# Designing a nanobody against a putative ester cyclase

The target is a putative ester cyclase from Rhodovulum euryhalinum.

Target sequence: MTPQDLSDIYNGYIDCLNTQDWGRLGEFVHDDVEHNENRIGLPGYRDMLEGDFRAIPDLRFNIGLIVSQPPCIAARLHFDCTPIGSLFDLPVDGKRVRFDENVFYRFTGGKIRQVWSIIDKAAITAQIRDGNGGATG

Starting nanobody, numbered sequentially along the chain: EVKLVESGGGLVQPGGSLRLSCAASGSDVVLMFMGWYRQTPGKQRDLVADISFSGFSNYGDSVKGRFTISRDNTKNTVYLQMNSLKPEDTAVYYCYGRDSFGEEYWGQGTQVTVSS

In silico complex, binder last:
């Protein structure tokens, strides 16, 4: 598998997420997938994503940077969205936030098997403080 | 078999605090959604707070600003920090969980009593 082949698969995966095509998720995500060391499997992965779109109805995954070196991809994803309710114990309800996620993927048999994700919570925190009191930013 | 084990209940004075914990044990099942409900005699179980695997949470109106739910996914554990407790918070608190297949699990309940 070439770096380009793997990148093409990843772009297909991102398109699958952005179209919320959950019936096709298994084409990209391994049945035994782990997320941040939690063996949630494909059903858990789908449950997580469906919940994320319910909590952030305007959620869209935007690739800012991708590095493909089979069997791994590293990506920096950009989000510009309006969550409902609370997130990370922050009262984000109805407030538009912009933040990045840095994520590593390991593929097995052409499917995502392991995901290590870090979301820039500090960026979200700063934006909530500015919106609630305006002092920190 | 998944078992939800609650701890941290008890008797506390008004204005006090308690921290409830609930750990999932007995299998490799990851609970994608966890939370707390409470029940007083003769009434249905009411949502106190819940939290998704990704960290999105919701609170019942009567506890907003006083209670905080959190979870540790590596321990399959959910916590409820209860501050500024009132006599109206007296109830049996039940841990709740749902797995990726939609199966629901309930703890045995832990009594919280707010009384002088």
């Amino acid at each position: 598998m070439t770096p380009q082949d793997l990148s093409d698969i990843y772009n297909g995966y991102i398109d699958c997420l952005n179209t919320q095509d959950w019936g096709r998720l298994g084409e990209f995500v391994h049945d035994d997938v782990e997320h941040n060391e939690n063996r949630i499997g494909l059903p858990g992965y789908r449950d997580m994503l469906e919940g994320d779109f319910r909590a952030i109805p305007d959620l869209r995954f935007n690739i800012g940077l991708i590095v493909s070196q089979p069997p791994c991809i590293a990506a920096r994803l950009h989000f510009d969205c309006t969550p409902i309710g609370s997130l990370f114990d922050l009262p984000v309800d109805g407030k538009r936030v912009r933040f990045d996620e840095n994520v590593f993927y390991r593929f097995t048999g052409g499917k995502i098997r392991q995901v290590w994700s870090i979301i820039d919570k500090a960026a979200i925190t700063a934006q909530i403080r500015d919106g609630n009191g305006g002092a920190t930013g | 078999e998944v078992k939800l084990v609650e701890s941290g209940g008890g008797l506390v004075q008004p204005g006090g605090s308690l921290r409830l914990s609930c750990a999932a044990s007995g299998s490799d099942v990851v609970l994608m959604f966890m939370g707390w409900y409470r029940q007083t005699p003769g009434k249905q179980r009411d949502l106190v707070a819940d939290i998704s695997f990704s960290g999105f949470s919701n609170y019942g109106d009567s506890v907003k600003g006083r209670f905080t739910i959190s979870r540790d996914n590596t321990k399959n554990t959910v916590y409820l920090q209860m501050n500024s407790l009132k006599p109206e918070d007296t109830a049996v608190y039940y841990c709740y969980g749902r797995d990726s297949f939609g199966e629901e699990y309930w703890g045995q309940g832990t009594q919280v009593t707010v009384s002088s």

All structures and binding effects described here are computed, and none has been measured.

## Contacts across the CDR loops

Q: In the starting design, our template, binder Ser54 in CDR2 hydrogen bonds to target Asp52, and binder Arg98 in CDR3 forms a salt bridge with target Asp47. What happens with Ser54→Tyr and Arg98→Leu?

A: The variant is predicted to bind far worse, and no reliable pose emerges. Leucine cannot pair with a carboxylate, and tyrosine holds its hydroxyl much farther out than serine does. Either mutation could be responsible, and the template stays.

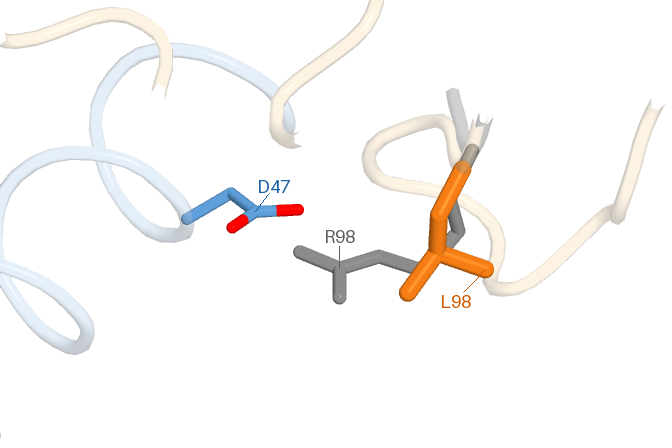
Arg98→Leu near target Asp47, overlaid on the template's pose, with the old side chain gray, the new one orange and target residues blue. Each close-up shows one of several predicted models, with close polar atoms joined by dashes; a bond that most other predictions lack is treated as absent in the text.

Q: Binder Val30 in CDR1 packs against target Ile40. How does Val30→Phe fare?

A: Predicted binding is much weaker, and the model cannot place the nanobody with confidence. The ring may be hard to accommodate in this template, though there are no dependable contacts to confirm that. Val30 is retained.

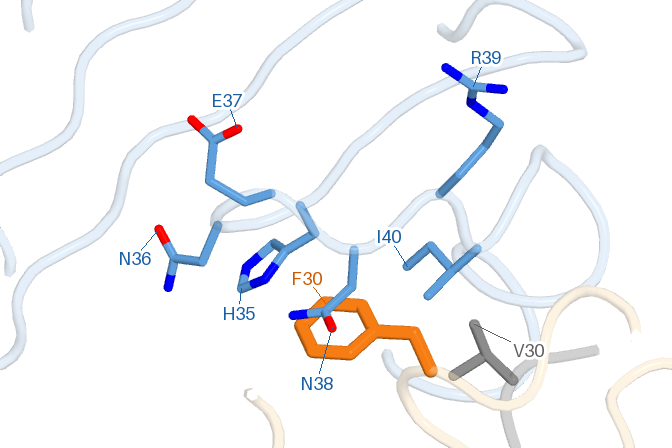
Val30→Phe overlaid on the template's pose, beside target His35 through Ile40.

Q: Binder Met32 in CDR1 lies against target Ile40, Gly44, Asp47 and Met48. Binder Ser54 bonds to target Asp52, and binder Ser57 shares a backbone hydrogen bond with target Ser86. What do Met32→Pro, Ser54→Tyr and Ser57→Thr do together?

A: This combination underperforms badly in silico, leaves the pose uncertain and is dropped. Proline lacks methionine's reach and constrains the backbone, but its effect cannot be separated from those of the two serine replacements.

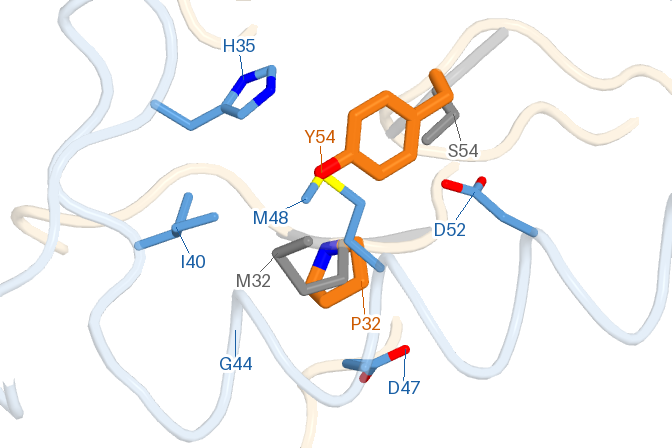
Ser54→Tyr and Met32→Pro overlaid on the template's pose, near target Ile40, Asp47, Met48 and Asp52.

## CDR2 and the tip of CDR3

Q: Binder Phe53 in CDR2 rests on target His35, Asn38, Ile40 and Met48, while binder Ser100 and Phe101 in CDR3 touch target Pro43. What follows from Phe53→Tyr, Ser100→Gly and Phe101→Lys?

A: The variant is a better predicted binder and becomes the template. Tyr53 still packs against target His35, Ile40 and Met48, and now hydrogen bonds to His35, including its backbone, and to Asn38. Binder Lys101 keeps the contact with target Pro43, while Gly100 only grazes Pro43, Gly44 and Asp47.

Tyrosine plausibly suits a patch that offers both hydrophobic surface and polar partners. Since three mutations arrive together, however, it cannot be given sole credit.

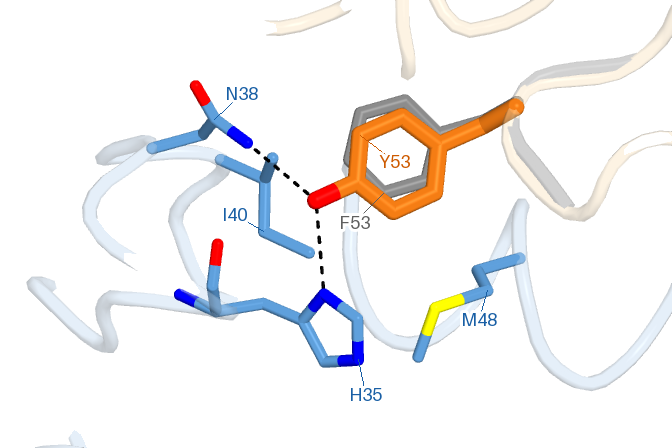
Phe53→Tyr among target His35, Asn38, Ile40 and Met48.

Q: Binder Phe56 in CDR2 nestles against target Asp52, Ala55, Ile56 and Leu87, and its neighbor Ser57 bonds to the backbone of target Ser86. How does the template respond to Phe56→Met and Ser57→Thr?

A: The pair is computed to be strongly unfavorable and is not kept. Met56 reaches target Ala55, Ile56 and Leu87 but loses Asp52. Thr57 loses the backbone hydrogen bond and merely brushes target Ser86 and Asp89. A flexible chain may fill this site less well than a flat ring, and threonine's branch may disturb the backbone pairing.

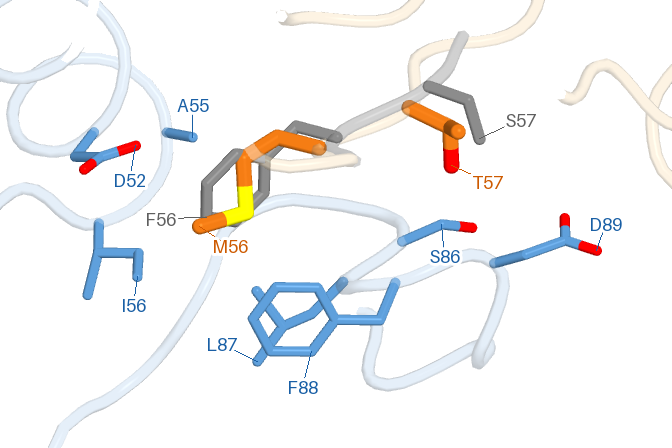
Phe56→Met and Ser57→Thr near target Asp52, Ala55, Ile56, Ser86 and Leu87.

Q: Binder Ser54 still hydrogen bonds to target Asp52. What is the effect of Ser54→Val alone?

A: Predicted binding is weaker, so serine stays. Valine packs against target Met48 but has no hydroxyl to offer Asp52. The new hydrophobic contact apparently does not repay the lost hydrogen bond.

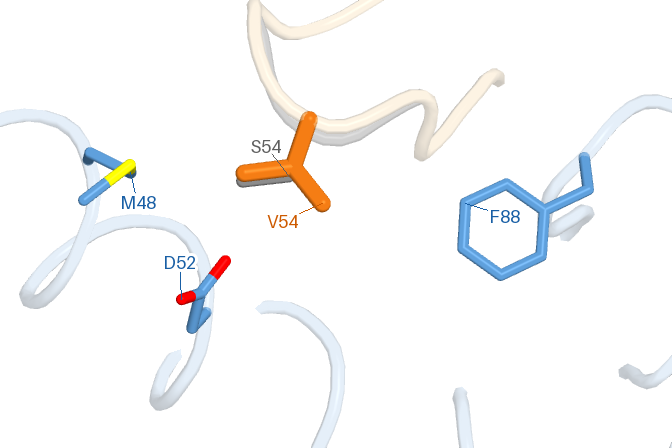
Ser54→Val with target Met48, Asp52 and Phe88.

Q: Binder Tyr53 bonds to target His35 and Asn38, binder Phe56 sits against the patch around target Ile56 and Leu87, and binder Gly100 skims target Pro43. What about Tyr53→Trp, Phe56→Leu and Gly100→Pro?

A: The variant is a far poorer predicted binder, with no trustworthy pose, and is discarded. Tryptophan is bulkier than tyrosine and lacks its hydroxyl, leucine offers less surface than phenylalanine, and proline stiffens the loop. Any of these might contribute.

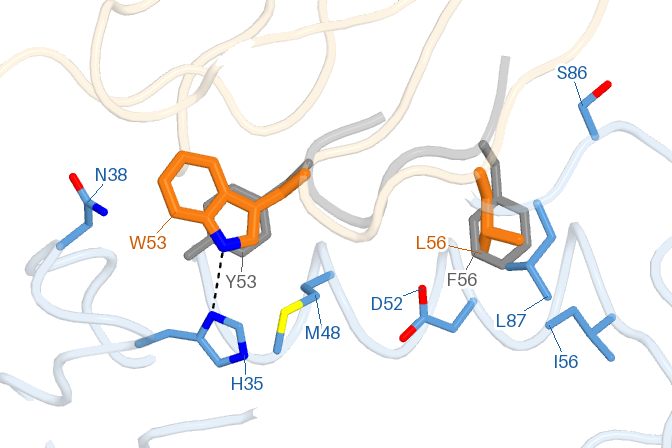
Phe56→Leu and Tyr53→Trp near target His35, Asn38, Met48, Ile56 and Leu87.

Q: The same binder residues, facing target His35, Leu87 and Pro43 respectively, now change by Tyr53→Asn, Phe56→Tyr and Gly100→Ile. How does this set compare with the template?

A: It is predicted to bind far worse, and its placement is unresolved, so the template stands. Asparagine may be too short to span tyrosine's contacts. The added hydroxyl at 56 or the bulk at 100 could also interfere.

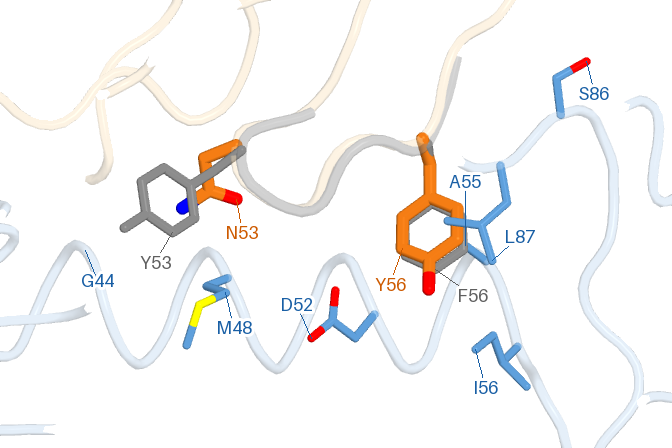
Phe56→Tyr and Tyr53→Asn overlaid on the template's pose, near target Met48, Asp52, Ile56 and Leu87.

Q: Besides its hydrogen bonds, binder Tyr53 lays its ring against target His35, Ile40 and Met48. What does Tyr53→Gln do by itself?

A: It underperforms by a wide margin in silico and yields no convincing pose. Glutamine can form hydrogen bonds, so polarity alone seems insufficient. The ring probably supplies packing and holds the hydroxyl in place, and Tyr53 remains.

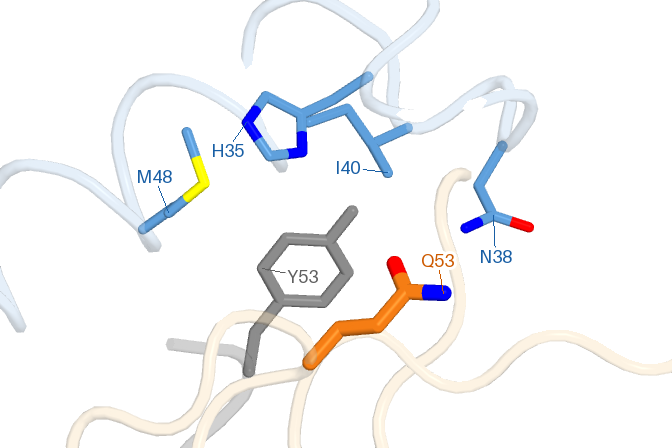
Tyr53→Gln with target His35, Asn38, Ile40 and Met48.

## The valines of CDR1

Q: Binder Val29 makes no lasting contact with the target. What comes of Val29→Ser?

A: The mutation is computed to be favorable and joins the template. Ser29 has no consistent target contact either, so the contacts do not explain the gain. An indirect effect on the loop's shape or solvation is possible.

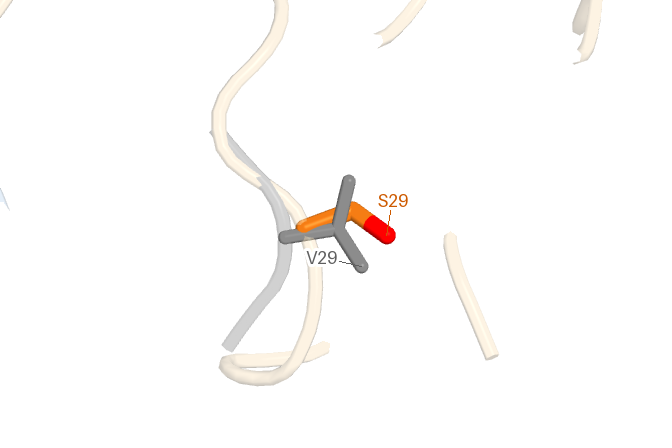
Val29→Ser, with no target residue close enough to be drawn.

Q: Next door, binder Val30 leans on target Ile40. How does Val30→Ser fare?

A: This variant is predicted to bind worse and is set aside. Ser30 still touches target Ile40, but a small polar side chain is probably a poorer partner for isoleucine. The same substitution can thus have opposite effects at adjacent positions.

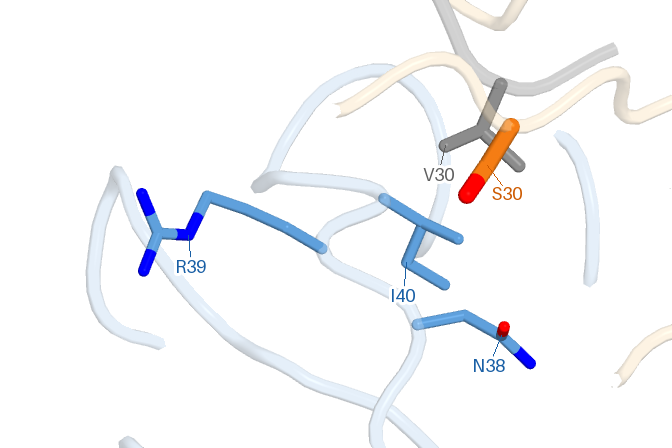
Val30→Ser beside target Asn38, Arg39 and Ile40.

## CDR3 and the helical face

Q: Binder Arg98 forms its salt bridge with target Asp47, but also lies near the like charge of target Arg54. What is the net result of Arg98→Ile?

A: Predicted binding is much weaker, and arginine is kept. Ile98 finds no stable partner on the target. Binder Met32 also loses target Asp47, and binder Lys101 loses target Pro43. The salt bridge seems to outweigh any repulsion and may help seat the surrounding residues.

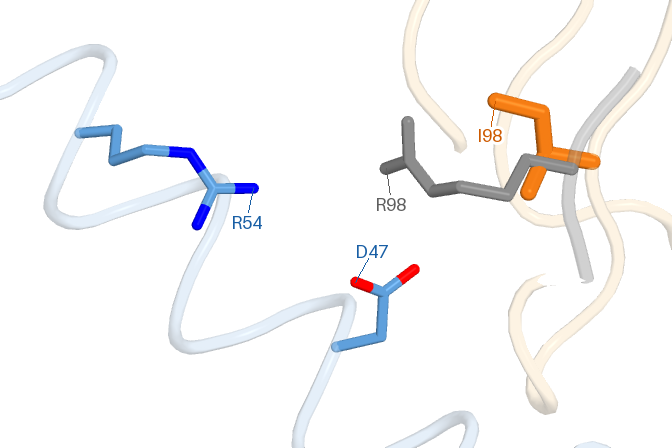
Arg98→Ile with target Asp47 and Arg54.

Q: Binder Tyr53 bonds to target His35 and Asn38, binder Phe56 packs around target Ile56, and binder Arg98 pairs with target Asp47. What happens with Tyr53→Leu, Phe56→Ser and Arg98→Tyr?

A: The combination is computed to be highly unfavorable, gives no dependable pose and is rejected. It removes both CDR2 rings at these positions and the charge at 98. The single mutations at 53 and 98 suggest that more than one loss could matter here.

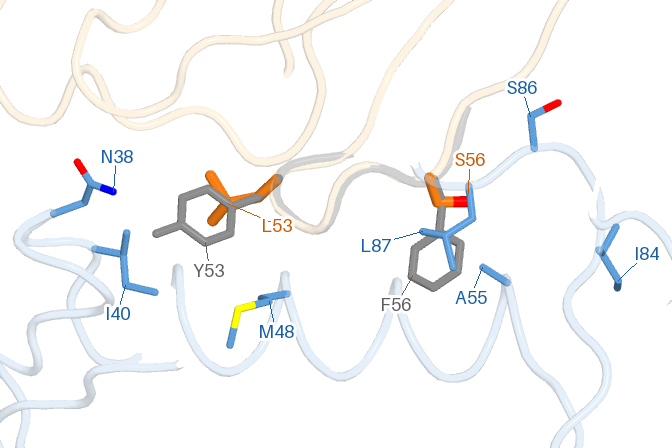
Phe56→Ser and Tyr53→Leu overlaid on the template's pose, near target Asn38, Ile40, Met48, Ala55 and Leu87.

Q: Binder Gly100 makes only glancing contact with target Pro43, Gly44 and Asp47. What does Gly100→Ala change?

A: Predicted binding is about the same, so the template keeps glycine. Ala100 packs against target Pro43, but binder Lys101 loses that residue and binder Val30 loses target Ile40. The gain and losses may roughly cancel.

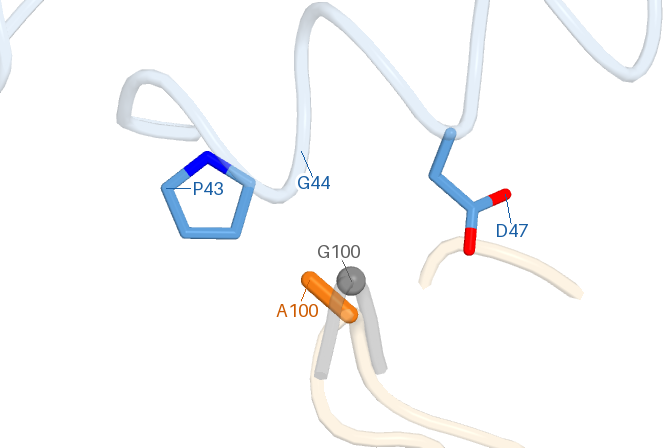
Gly100→Ala beside target Pro43, Gly44 and Asp47.

## The target loops at Ile40 and Phe88

Q: Binder Val30 touches target Ile40, and binder Gly55 in CDR2 shares a backbone hydrogen bond with target Phe88. What do Val30→Phe and Gly55→Met do together?

A: The variant outperforms the template in silico and replaces it. Phe30 packs against target Asn38 as well as Ile40. Met55 preserves the backbone bond and adds packing against target Phe88, a natural partner for a hydrophobic side chain.

Yet Val30→Phe alone was computed to be very unfavorable in the starting design. Met55 or the mutations adopted since may make the ring acceptable, or Met55 may supply the gain despite it. These variants cannot tell us which.

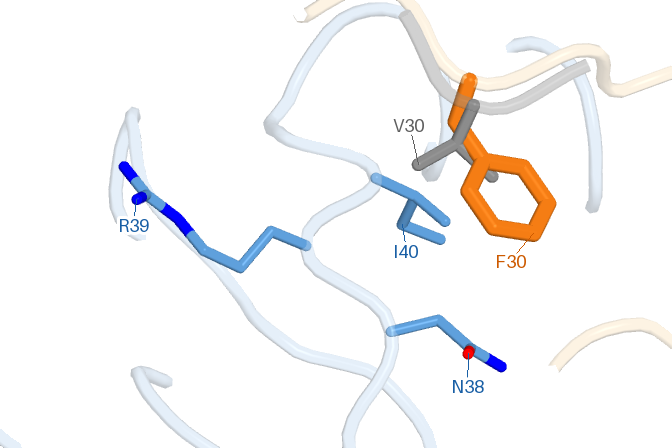
Val30→Phe beside target Asn38, Arg39 and Ile40.

## What this target wants from a binder

This last template is the best design overall, with a confidently modelled interface and far stronger predicted binding than the start. It carries Val29→Ser, Val30→Phe, Phe53→Tyr, Gly55→Met, Ser100→Gly and Phe101→Lys.

Final sequence: EVKLVESGGGLVQPGGSLRLSCAASGSDSFLMFMGWYRQTPGKQRDLVADISYSMFSNYGDSVKGRFTISRDNTKNTVYLQMNSLKPEDTAVYYCYGRDGKGEEYWGQGTQVTVSS

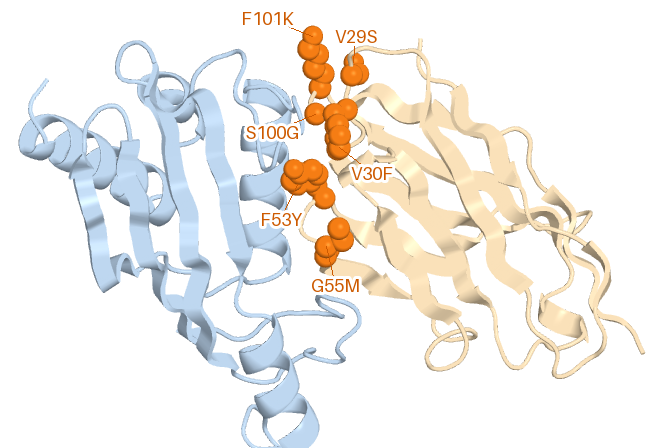
The whole final complex, with the target pale blue, the binder pale orange and side chains that differ from the start as orange spheres.

The predictions favor an interface centered on CDR2. Binder position 53 suits tyrosine, which packs against target Ile40 and Met48 while bonding to His35 and Asn38. Position 54 suits a small hydrogen bond donor facing target Asp52. Binder Met55 and Ser57 pair with the target backbone at Phe88 and Ser86, and Phe56 between them covers a largely hydrophobic patch, although none of these three was varied alone.

Outside CDR2, the predictions favor arginine at binder position 98 opposite target Asp47, and serine over valine at 29. Binder Met32 keeps its packing against the target's Gly44 to Met48 stretch. Position 30 appears to prefer a hydrophobic partner for target Ile40, with the acceptable size depending on the rest of the design. Glycine and alanine serve about equally at 100.

The changes to avoid, by these predictions, are removing the ring at 53, trading the polar contacts at 54 or 98 for hydrophobic side chains, and disturbing the packing and backbone pairing at 56 and 57.